A β-sheet asks a binder to match mixed chemistry across a fairly open surface. On this acyl-CoA thioester hydrolase from Actinomycetes, the site combines greasy valines with a histidine, hydroxyl groups and charges of both signs, bordered by loops. A partner has to cover the nonpolar patches while compensating polar groups for the water they lose.

Target sequence: MTELPRRDPESGLPFAEVTRRIEWSDTDASGHHHNSVVWRFVESCEAQLFRELGYLESYFNGAPRVHQTVDYENKLYFGQNTTTKVGLTKVGNSSLSFWFELWGEEQGDRPRRRAASGRFVTVHVAQGTETAIPWPDDLRQALLGTATSD

Starting nanobody: EVQLVESGGGLVQPGGSLRLSCAASGFTDSWVFMSWVRQAPGKGLEWVATIFTSEFRTDYVDSVKGRFTISRDNAKKSLYLQMNSLRAEDTAVYYCAAFVEGLIGYFLPYAYRGQGTLVTVSS

Predicted structure:
Amino acid sequence: MTELPRRDPESGLPFAEVTRRIEWSDTDASGHHHNSVVWRFVESCEAQLFRELGYLESYFNGAPRVHQTVDYENKLYFGQNTTTKVGLTKVGNSSLSFWFELWGEEQGDRPRRRAASGRFVTVHVAQGTETAIPWPDDLRQALLGTATSD
Amino acid sequence: EVQLVESGGGLVQPGGSLRLSCAASGFTDSWVFMSWVRQAPGKGLEWVATIFTSEFRTDYVDSVKGRFTISRDNAKKSLYLQMNSLRAEDTAVYYCAAFVEGLIGYFLPYAYRGQGTLVTVSS
Repeated sequence: MTELPRRDPESGLPFAEVTRRIEWSDTDASGHHHNSVVWRFVESCEAQLFRELGYLESYFNGAPRVHQTVDYENKLYFGQNTTTKVGLTKVGNSSLSFWFELWGEEQGDRPRRRAASGRFVTVHVAQGTETAIPWPDDLRQALLGTATSD
Repeated sequence: EVQLVESGGGLVQPGGSLRLSCAASGFTDSWVFMSWVRQAPGKGLEWVATIFTSEFRTDYVDSVKGRFTISRDNAKKSLYLQMNSLRAEDTAVYYCAAFVEGLIGYFLPYAYRGQGTLVTVSS
């Protein structure tokens, strides 16, 4: 019975989880996941995080990615359940830095393993420009866990 | 104004080592990540490695994992790339890039402030 989003106890920064099964459309001709699956699942979990914060539309209207890295560690298979986690490592004035993990859950004799991990950074930009602007104060406070009720 | 100056390139035999340096000036303590990218003759830019400022995370392109080590010295505002077990395919001009909050042109994670430093791996 935890308030959403959940927060890393060491950093106090928020994270979200999404569980999803590998479907045929997620695989290439060999039946293994395509590398692009990682980013689709990470983006879905990023959206879940901001949905839980109450800032989904405002965040996605002006938060392009400026950097992303991924380490592909283990395969995912058709029909396997997965858990994606996305959380923050830093709340900047005009940027957000994220960590992510994608886990393949136990399936038959196949143990739970991390399929991928990485980082990405988004920047708040004014609509229709390349100009970085500060995040709104209320969003910053919600991210840091210091939001005040209106 | 942000300035980045690469150094440490040169001619080296296969299996050899080099250490590249990037001196950064004009940065405040608000930098978010720094990267090395390279451009081989006749090819486009290739990302090599990134180091993030807020945690101990480094990431590498697969072709250099286990051979290259990215590091930084926050006091000197410097970025390094230790390159070991060099191969002919590592021949390129190496550039450092940094992302610092508040810079105009947020899309410039590959911005370069000098000519880069040439690494030639040849017997």

All structures and binding outcomes here were computational estimates, and none was measured. Residues are numbered sequentially along each chain, without an antibody numbering scheme. Each trial was built on the running best and compared with it.

## Trial 1: T50S+F52E

T50S+F52E, in the binder's CDR2 loop, was predicted to weaken binding greatly. Thr50 had hydrogen-bonded to target His67, while Phe52 lay against target His67, Thr69 and Arg119. The variant could not be placed reliably. Trading an aromatic ring for a carboxylate probably sacrificed packing, although the two substitutions were not separated.

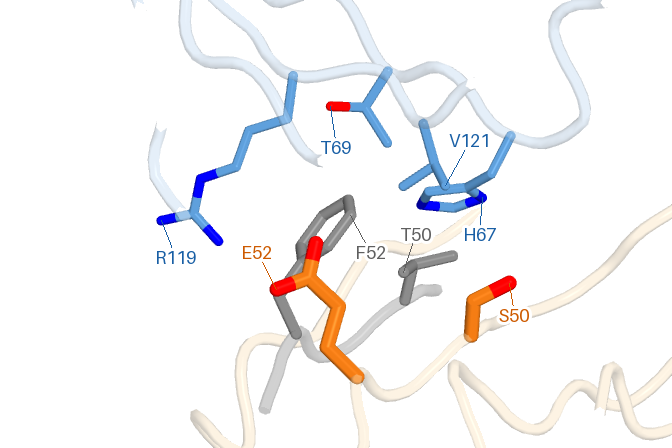
T50S+F52E near target His67, Thr69, Arg119 and Val121, with old side chains in gray, new ones in orange and target residues in blue. These views use one predicted model apiece and draw its polar contacts as dashes; the description keeps to bonds found in a majority of the models.

## Trial 2: E55D

The calculation strongly favored E55D, which became the running best. The shorter CDR2 acid gave up contact with target Thr89 but kept its salt bridge to target Arg119. Nearby, binder Phe52 reached target Val121, and binder Arg57 gained hydrogen bonds to the backbone and side chain of target Ser117. Removing one methylene may have let the loop settle better against the sheet.

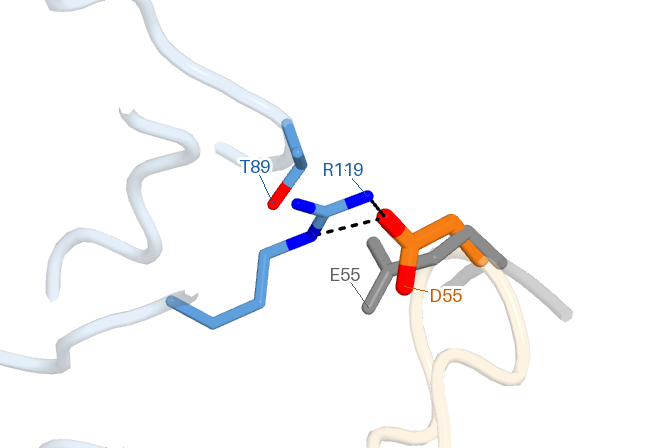
E55D beside target Thr89 and Arg119.

## Trial 3: Y106E

Y106E, in CDR3, was predicted to be neutral and was not kept. Tyrosine had rested on target Pro64, Val125 and Glu130, whereas glutamate only grazed Glu130. The binder's neighboring Phe107 picked up contacts with target Val66, Val123 and Ala132, perhaps compensating for the missing ring.

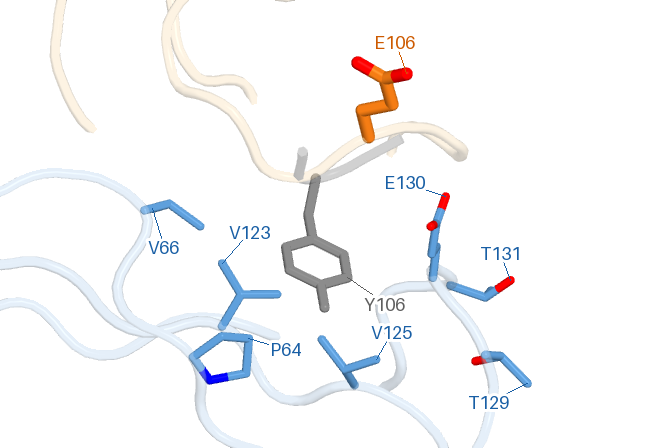
Y106E with the target surface around Pro64, Val125 and Glu130.

## Trial 4: D59H+F107Y

With D59H+F107Y, the modelled interface deteriorated sharply. Asp59 in CDR2 had hydrogen-bonded to target Thr69, while Phe107 had no consistent partner in the running best. No dependable arrangement emerged for the variant. Histidine may have disrupted the hydrogen bond, but the new tyrosine hydroxyl could also have contributed.

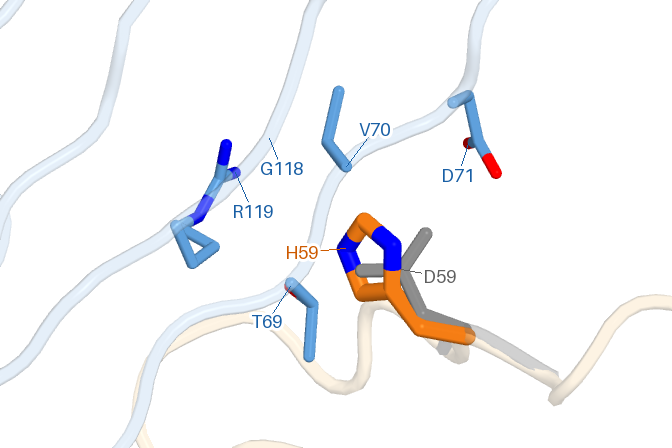
D59H near target Thr69, Asp71 and Arg119.

## Trial 5: E101T

E101T was predicted to be highly deleterious. Glu101 in CDR3 had nestled against target residues Gly92 to Ser95, hydrogen-bonding to the backbone of Asn93 and Ser94 and to the Ser95 side chain. With threonine, the binder's position became uncertain. A short, branched, neutral side chain probably could not replace a carboxylate, which can accept several hydrogen bonds at once.

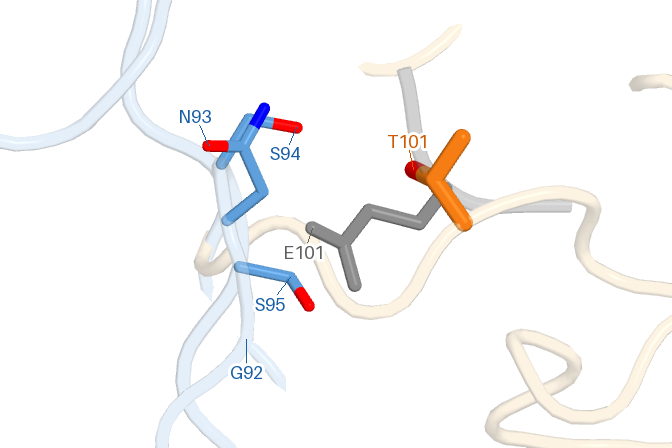
E101T overlaid on the earlier design's pose, beside target Gly92 to Ser95.

## Trial 6: E101D

E101D left predicted binding about the same, so the running best retained glutamate. Aspartate hydrogen-bonded to the backbone of target Asn93, Ser94 and Ser95, as well as to the Ser95 hydroxyl. Set beside the threonine result, this suggested that the carboxylate mattered more than the length of its tether.

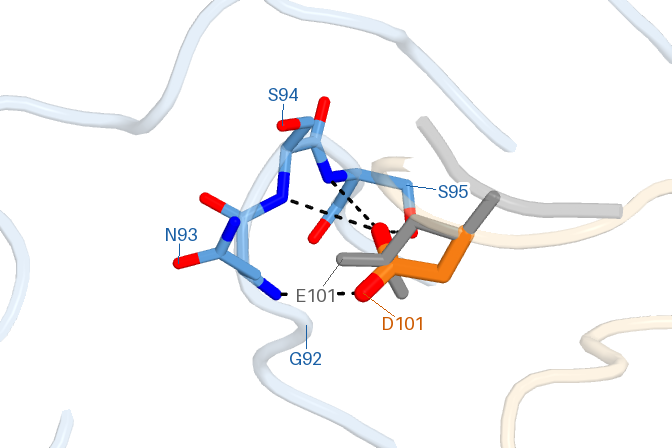
E101D with target Gly92, Asn93, Ser94 and Ser95.

## Trial 7: F52Q+Y110P

F52Q+Y110P was heavily disfavored by the calculation. Binder Phe52 had spanned target His67, Thr69, Arg119 and Val121, while Tyr110 in CDR3 merely brushed His67. The new contacts could not be established. Losing the broad Phe52 contact was a plausible cause, though proline might also have distorted CDR3.

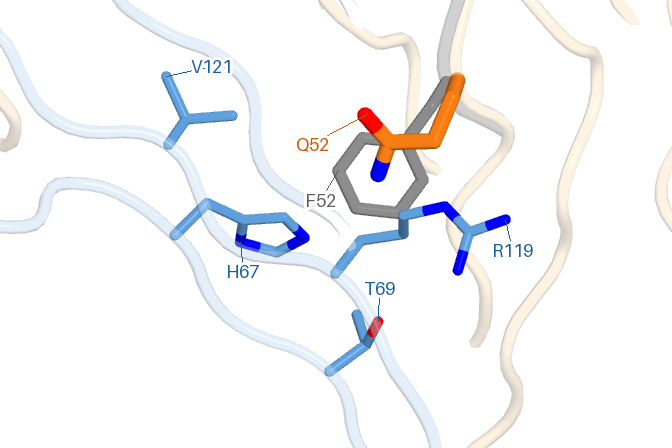
F52Q superimposed on the earlier pose, facing target His67, Thr69, Arg119 and Val121.

## Trial 8: F33H+F99M

Predicted binding fell steeply with F33H+F99M. Phe33 in CDR1 had covered target His67 and Val121, and Phe99 in CDR3 had covered target Val66 and Val123. The variant found no convincing fit. A more polar histidine and a flexible methionine may have suited this valine-rich patch poorly, but their separate costs remained unknown.

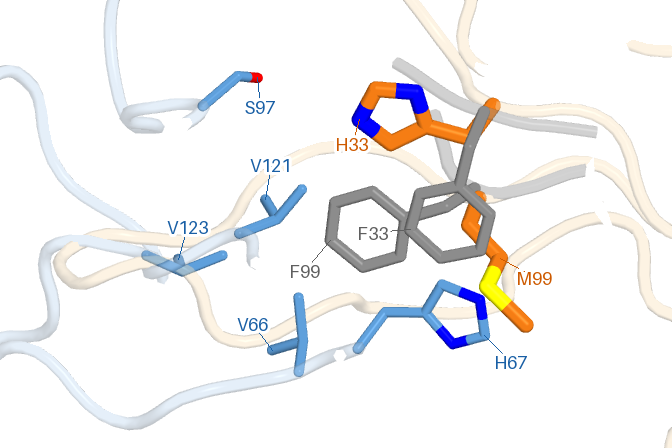
F33H+F99M overlaid on the earlier pose, near target Val66, His67, Val121 and Val123.

## Trial 9: L103V

The calculation was indifferent to L103V, which was not carried forward. This CDR3 leucine had only skimmed target Ala132, and valine made no lasting contact. Binder Tyr106 also lost its contacts with target Pro64 and Val125, another sign that these were dispensable.

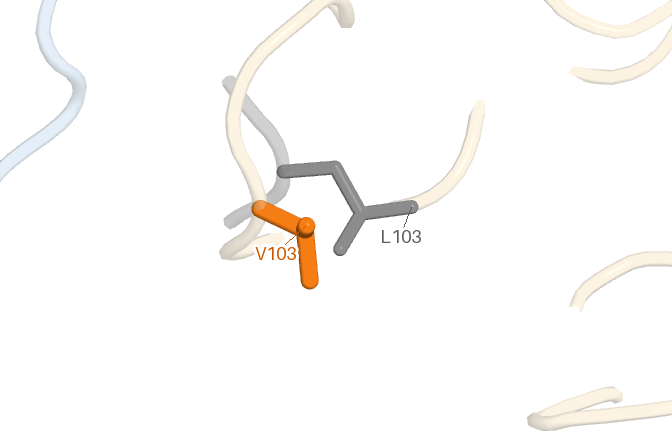
L103V, with no target residue close enough to be drawn.

## Trial 10: T50G+Y106V

T50G+Y106V was predicted to diminish binding severely. It removed the threonine that bonded to target His67 and the ring that met target Pro64, Val125 and Glu130, leaving no trustworthy model of the complex. Since position 106 had tolerated glutamate, suspicion fell on the glycine, although a branched valine could have caused its own trouble.

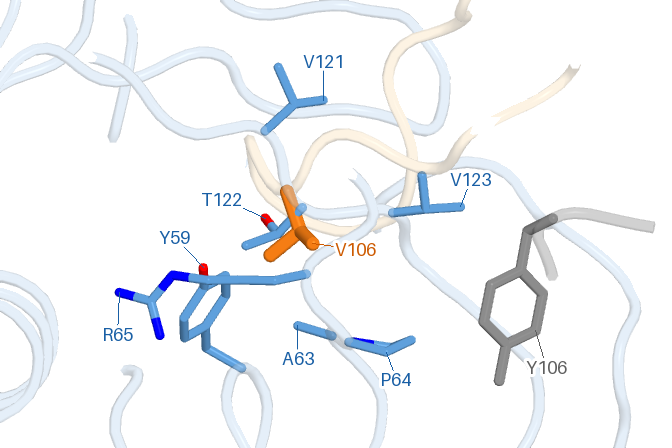
Y106V laid onto the earlier pose, near target Pro64, Arg65 and Val123.

## Trial 11: D29A+R57Y

The modelled interface deteriorated greatly with D29A+R57Y. In CDR1, alanine gave up only a faint contact with target Lys90. In CDR2, tyrosine still lay against target Gly118 and Arg119 but lacked arginine's hydrogen bonds to Ser117, a likely part of the cost.

Target Thr69 also lost its packing with binder Trp47 and its hydrogen bond with Asp59, and binder Tyr106 left target Pro64. A new hydrogen bond from the binder's Trp31 backbone to target Lys90 did not make up the difference.

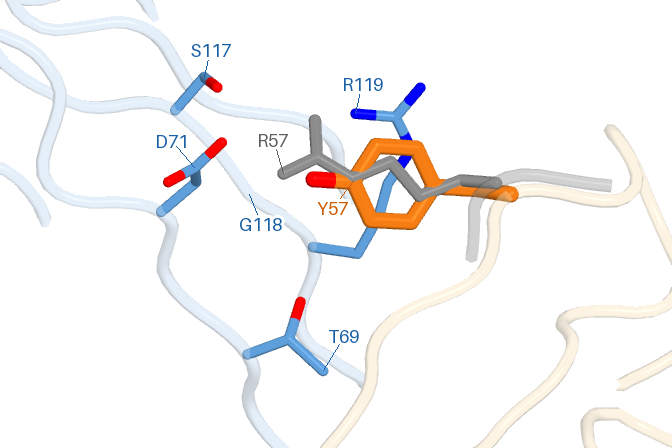
R57Y beside target Ser117, Gly118 and Arg119.

## Trial 12: T50R+E101Q

T50R+E101Q was predicted to be strongly deleterious. Both original side chains had made hydrogen bonds, Thr50 to target His67 and Glu101 to target Asn93, Ser94 and Ser95. How the variant would sit was unresolved. Arginine may have crowded His67, and glutamine preserved glutamate's shape without its charge, so either could have been responsible.

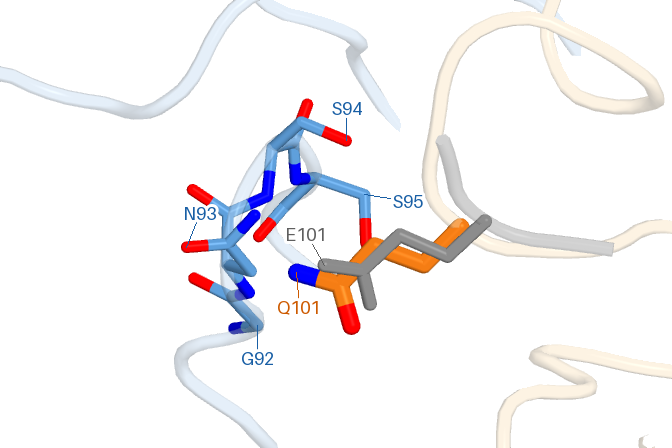
E101Q superimposed on the earlier pose, next to target Gly92 to Ser95.

## Trial 13: G105A+Y106R

G105A+Y106R was computed to be neutral, and the running best stood. Like the glycine before it, binder Ala105 hardly reached target Glu130. Arg106 touched Glu130 but lost tyrosine's contacts with target Pro64 and Val125. Bringing opposite charges together produced no salt bridge in this model.

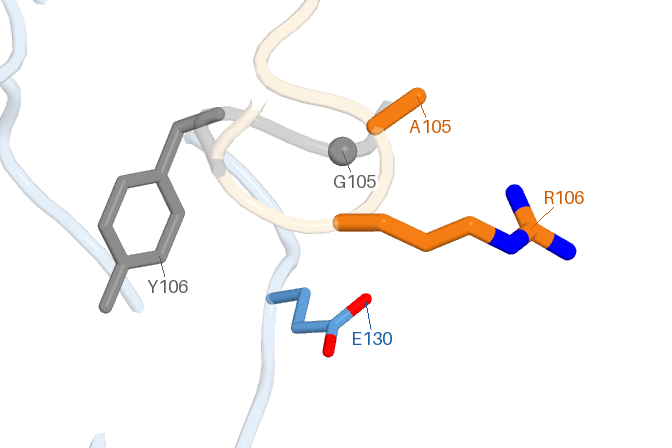
G105A+Y106R near target Glu130, with the old binder laid onto the new pose.

## Trial 14: V100D+Y106K

V100D+Y106K was predicted to strengthen binding, and both CDR3 substitutions entered the running best. Position 100 had no steady partner before or after, and Lys106 exchanged tyrosine's packing for glancing contacts with target Glu130 and Ala132. The backbone of binder Glu101 gained a hydrogen bond to target Ser94. A shift in loop shape was possible, but the substituted residues' own contacts did not explain the gain.

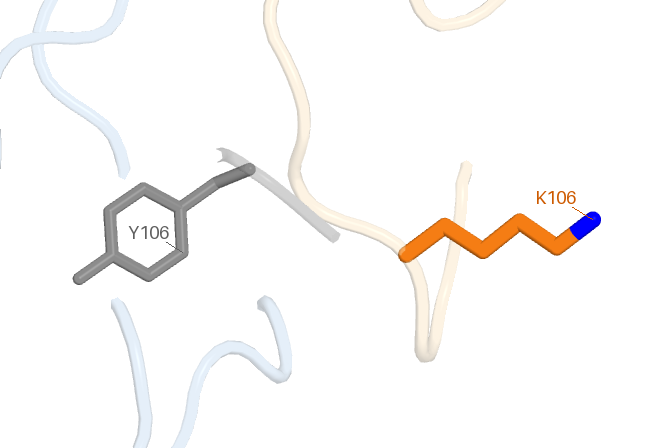
Y106K, with the old binder laid onto the new pose and no target residue near enough to be drawn.

## Trial 15: W31I+T53L

The modelled interface improved with W31I+T53L, and the pair was carried forward. Trp31 in CDR1 and Thr53 in CDR2 had each lightly touched target Lys90, and neither replacement held a regular contact. The recently gained hydrogen bond from the binder's Glu101 backbone disappeared. The contacts offered no clear reason for this result.

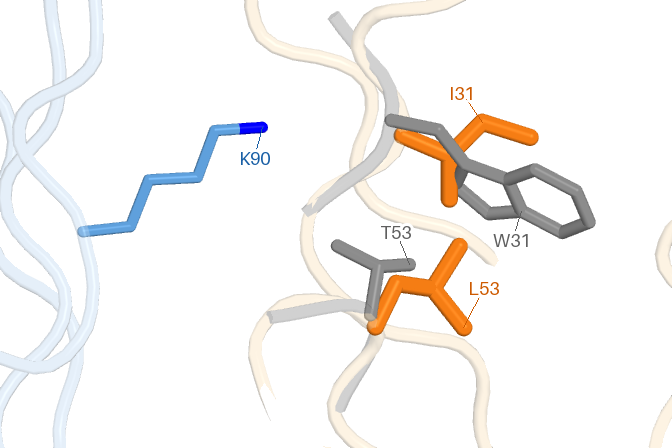
W31I+T53L near target Lys90.

## Trial 16: F33R+F107L

F33R+F107L was predicted to weaken binding drastically. Binder Phe33 had sat on target His67 and Val121, and Phe107 by now stretched across target Pro64, Val66, Val123, Val125 and Glu130. The variant had no well-defined placement. Burying a charge at position 33 could have been costly, as could covering less of the valine patch with leucine.

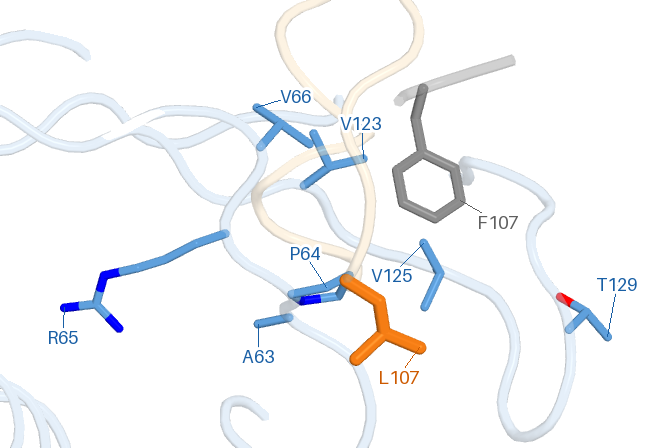
F107L overlaid on the earlier pose, among target Pro64, Val66, Val123 and Val125.

## Trial 17: R57D+D59S

The calculation disfavored R57D+D59S. Binder Arg57 had been close to the like charge of target Arg119, and aspartate turned that pairing into a salt bridge. However, the hydrogen bonds to target Ser117 vanished, and Ser59 touched target Thr69 without bonding to it. Binder Phe52 also lost target Thr69 and Val121, and binder Ser54 lost a hydrogen bond to target Thr89. Together these losses apparently outweighed the better charge match.

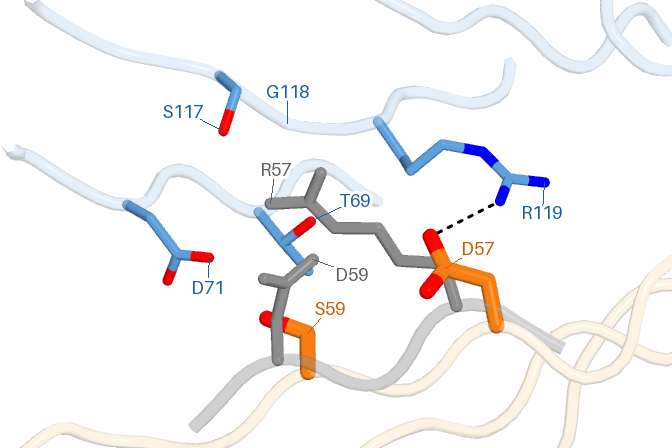
R57D+D59S with target Thr69, Asp71, Ser117 and Arg119.

## Trial 18: R57Q

R57Q was predicted to diminish binding greatly. Glutamine kept contact with target Arg119 but no longer engaged Ser117 or Gly118. Elsewhere, binder Thr50 and Ser54 lost their hydrogen bonds, Phe52 left target Thr69, and binder Asp59 and Asp62 came near the like charge of target Asp71. This single substitution suggested that arginine helped hold the whole CDR2 region in register.

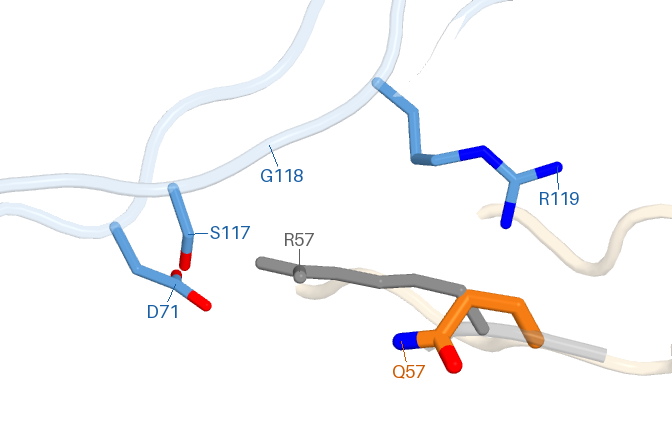
R57Q near target Asp71, Ser117, Gly118 and Arg119.

## The final design

The overall best was the design from trial 15, which carried W31I+T53L+E55D+V100D+Y106K. It was predicted to bind far better than the start, and its interface was modelled with confidence.

Final sequence: EVQLVESGGGLVQPGGSLRLSCAASGFTDSIVFMSWVRQAPGKGLEWVATIFLSDFRTDYVDSVKGRFTISRDNAKKSLYLQMNSLRAEDTAVYYCAAFDEGLIGKFLPYAYRGQGTLVTVSS

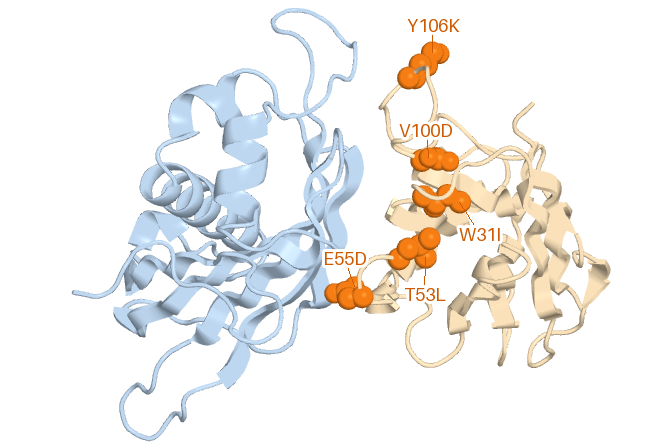
The final complex, with the target in pale blue, the binder in pale orange and side chains that differ from the start as orange spheres.

## What this target wants from a binder

The predictions favored an aromatic core, with binder Phe33, Phe52, Phe99 and Phe107 covering target His67 and the surrounding valines. Beside it, binder Thr50 and Asp59 supplied hydrogen bonds to target His67 and Thr69. Every variant that altered one of these six positions fared worse, although each carried two substitutions, so the individual requirements remained inferences.

Single substitutions gave firmer guidance on the polar contacts. The calculation preferred aspartate to glutamate at binder position 55, opposite target Arg119. It favored arginine at 57, reaching target Ser117, and accepted either carboxylate at 101, facing target Asn93 to Ser95. Positions 103 and 106 were more forgiving, and the favored pairs at 31 and 53 and at 100 and 106 made little direct contact.

On these predictions, the changes to avoid were putting polar or charged groups in place of the core rings, removing the charge at 101, and giving up Arg57's hydrogen bonds to relieve an apparent charge repulsion.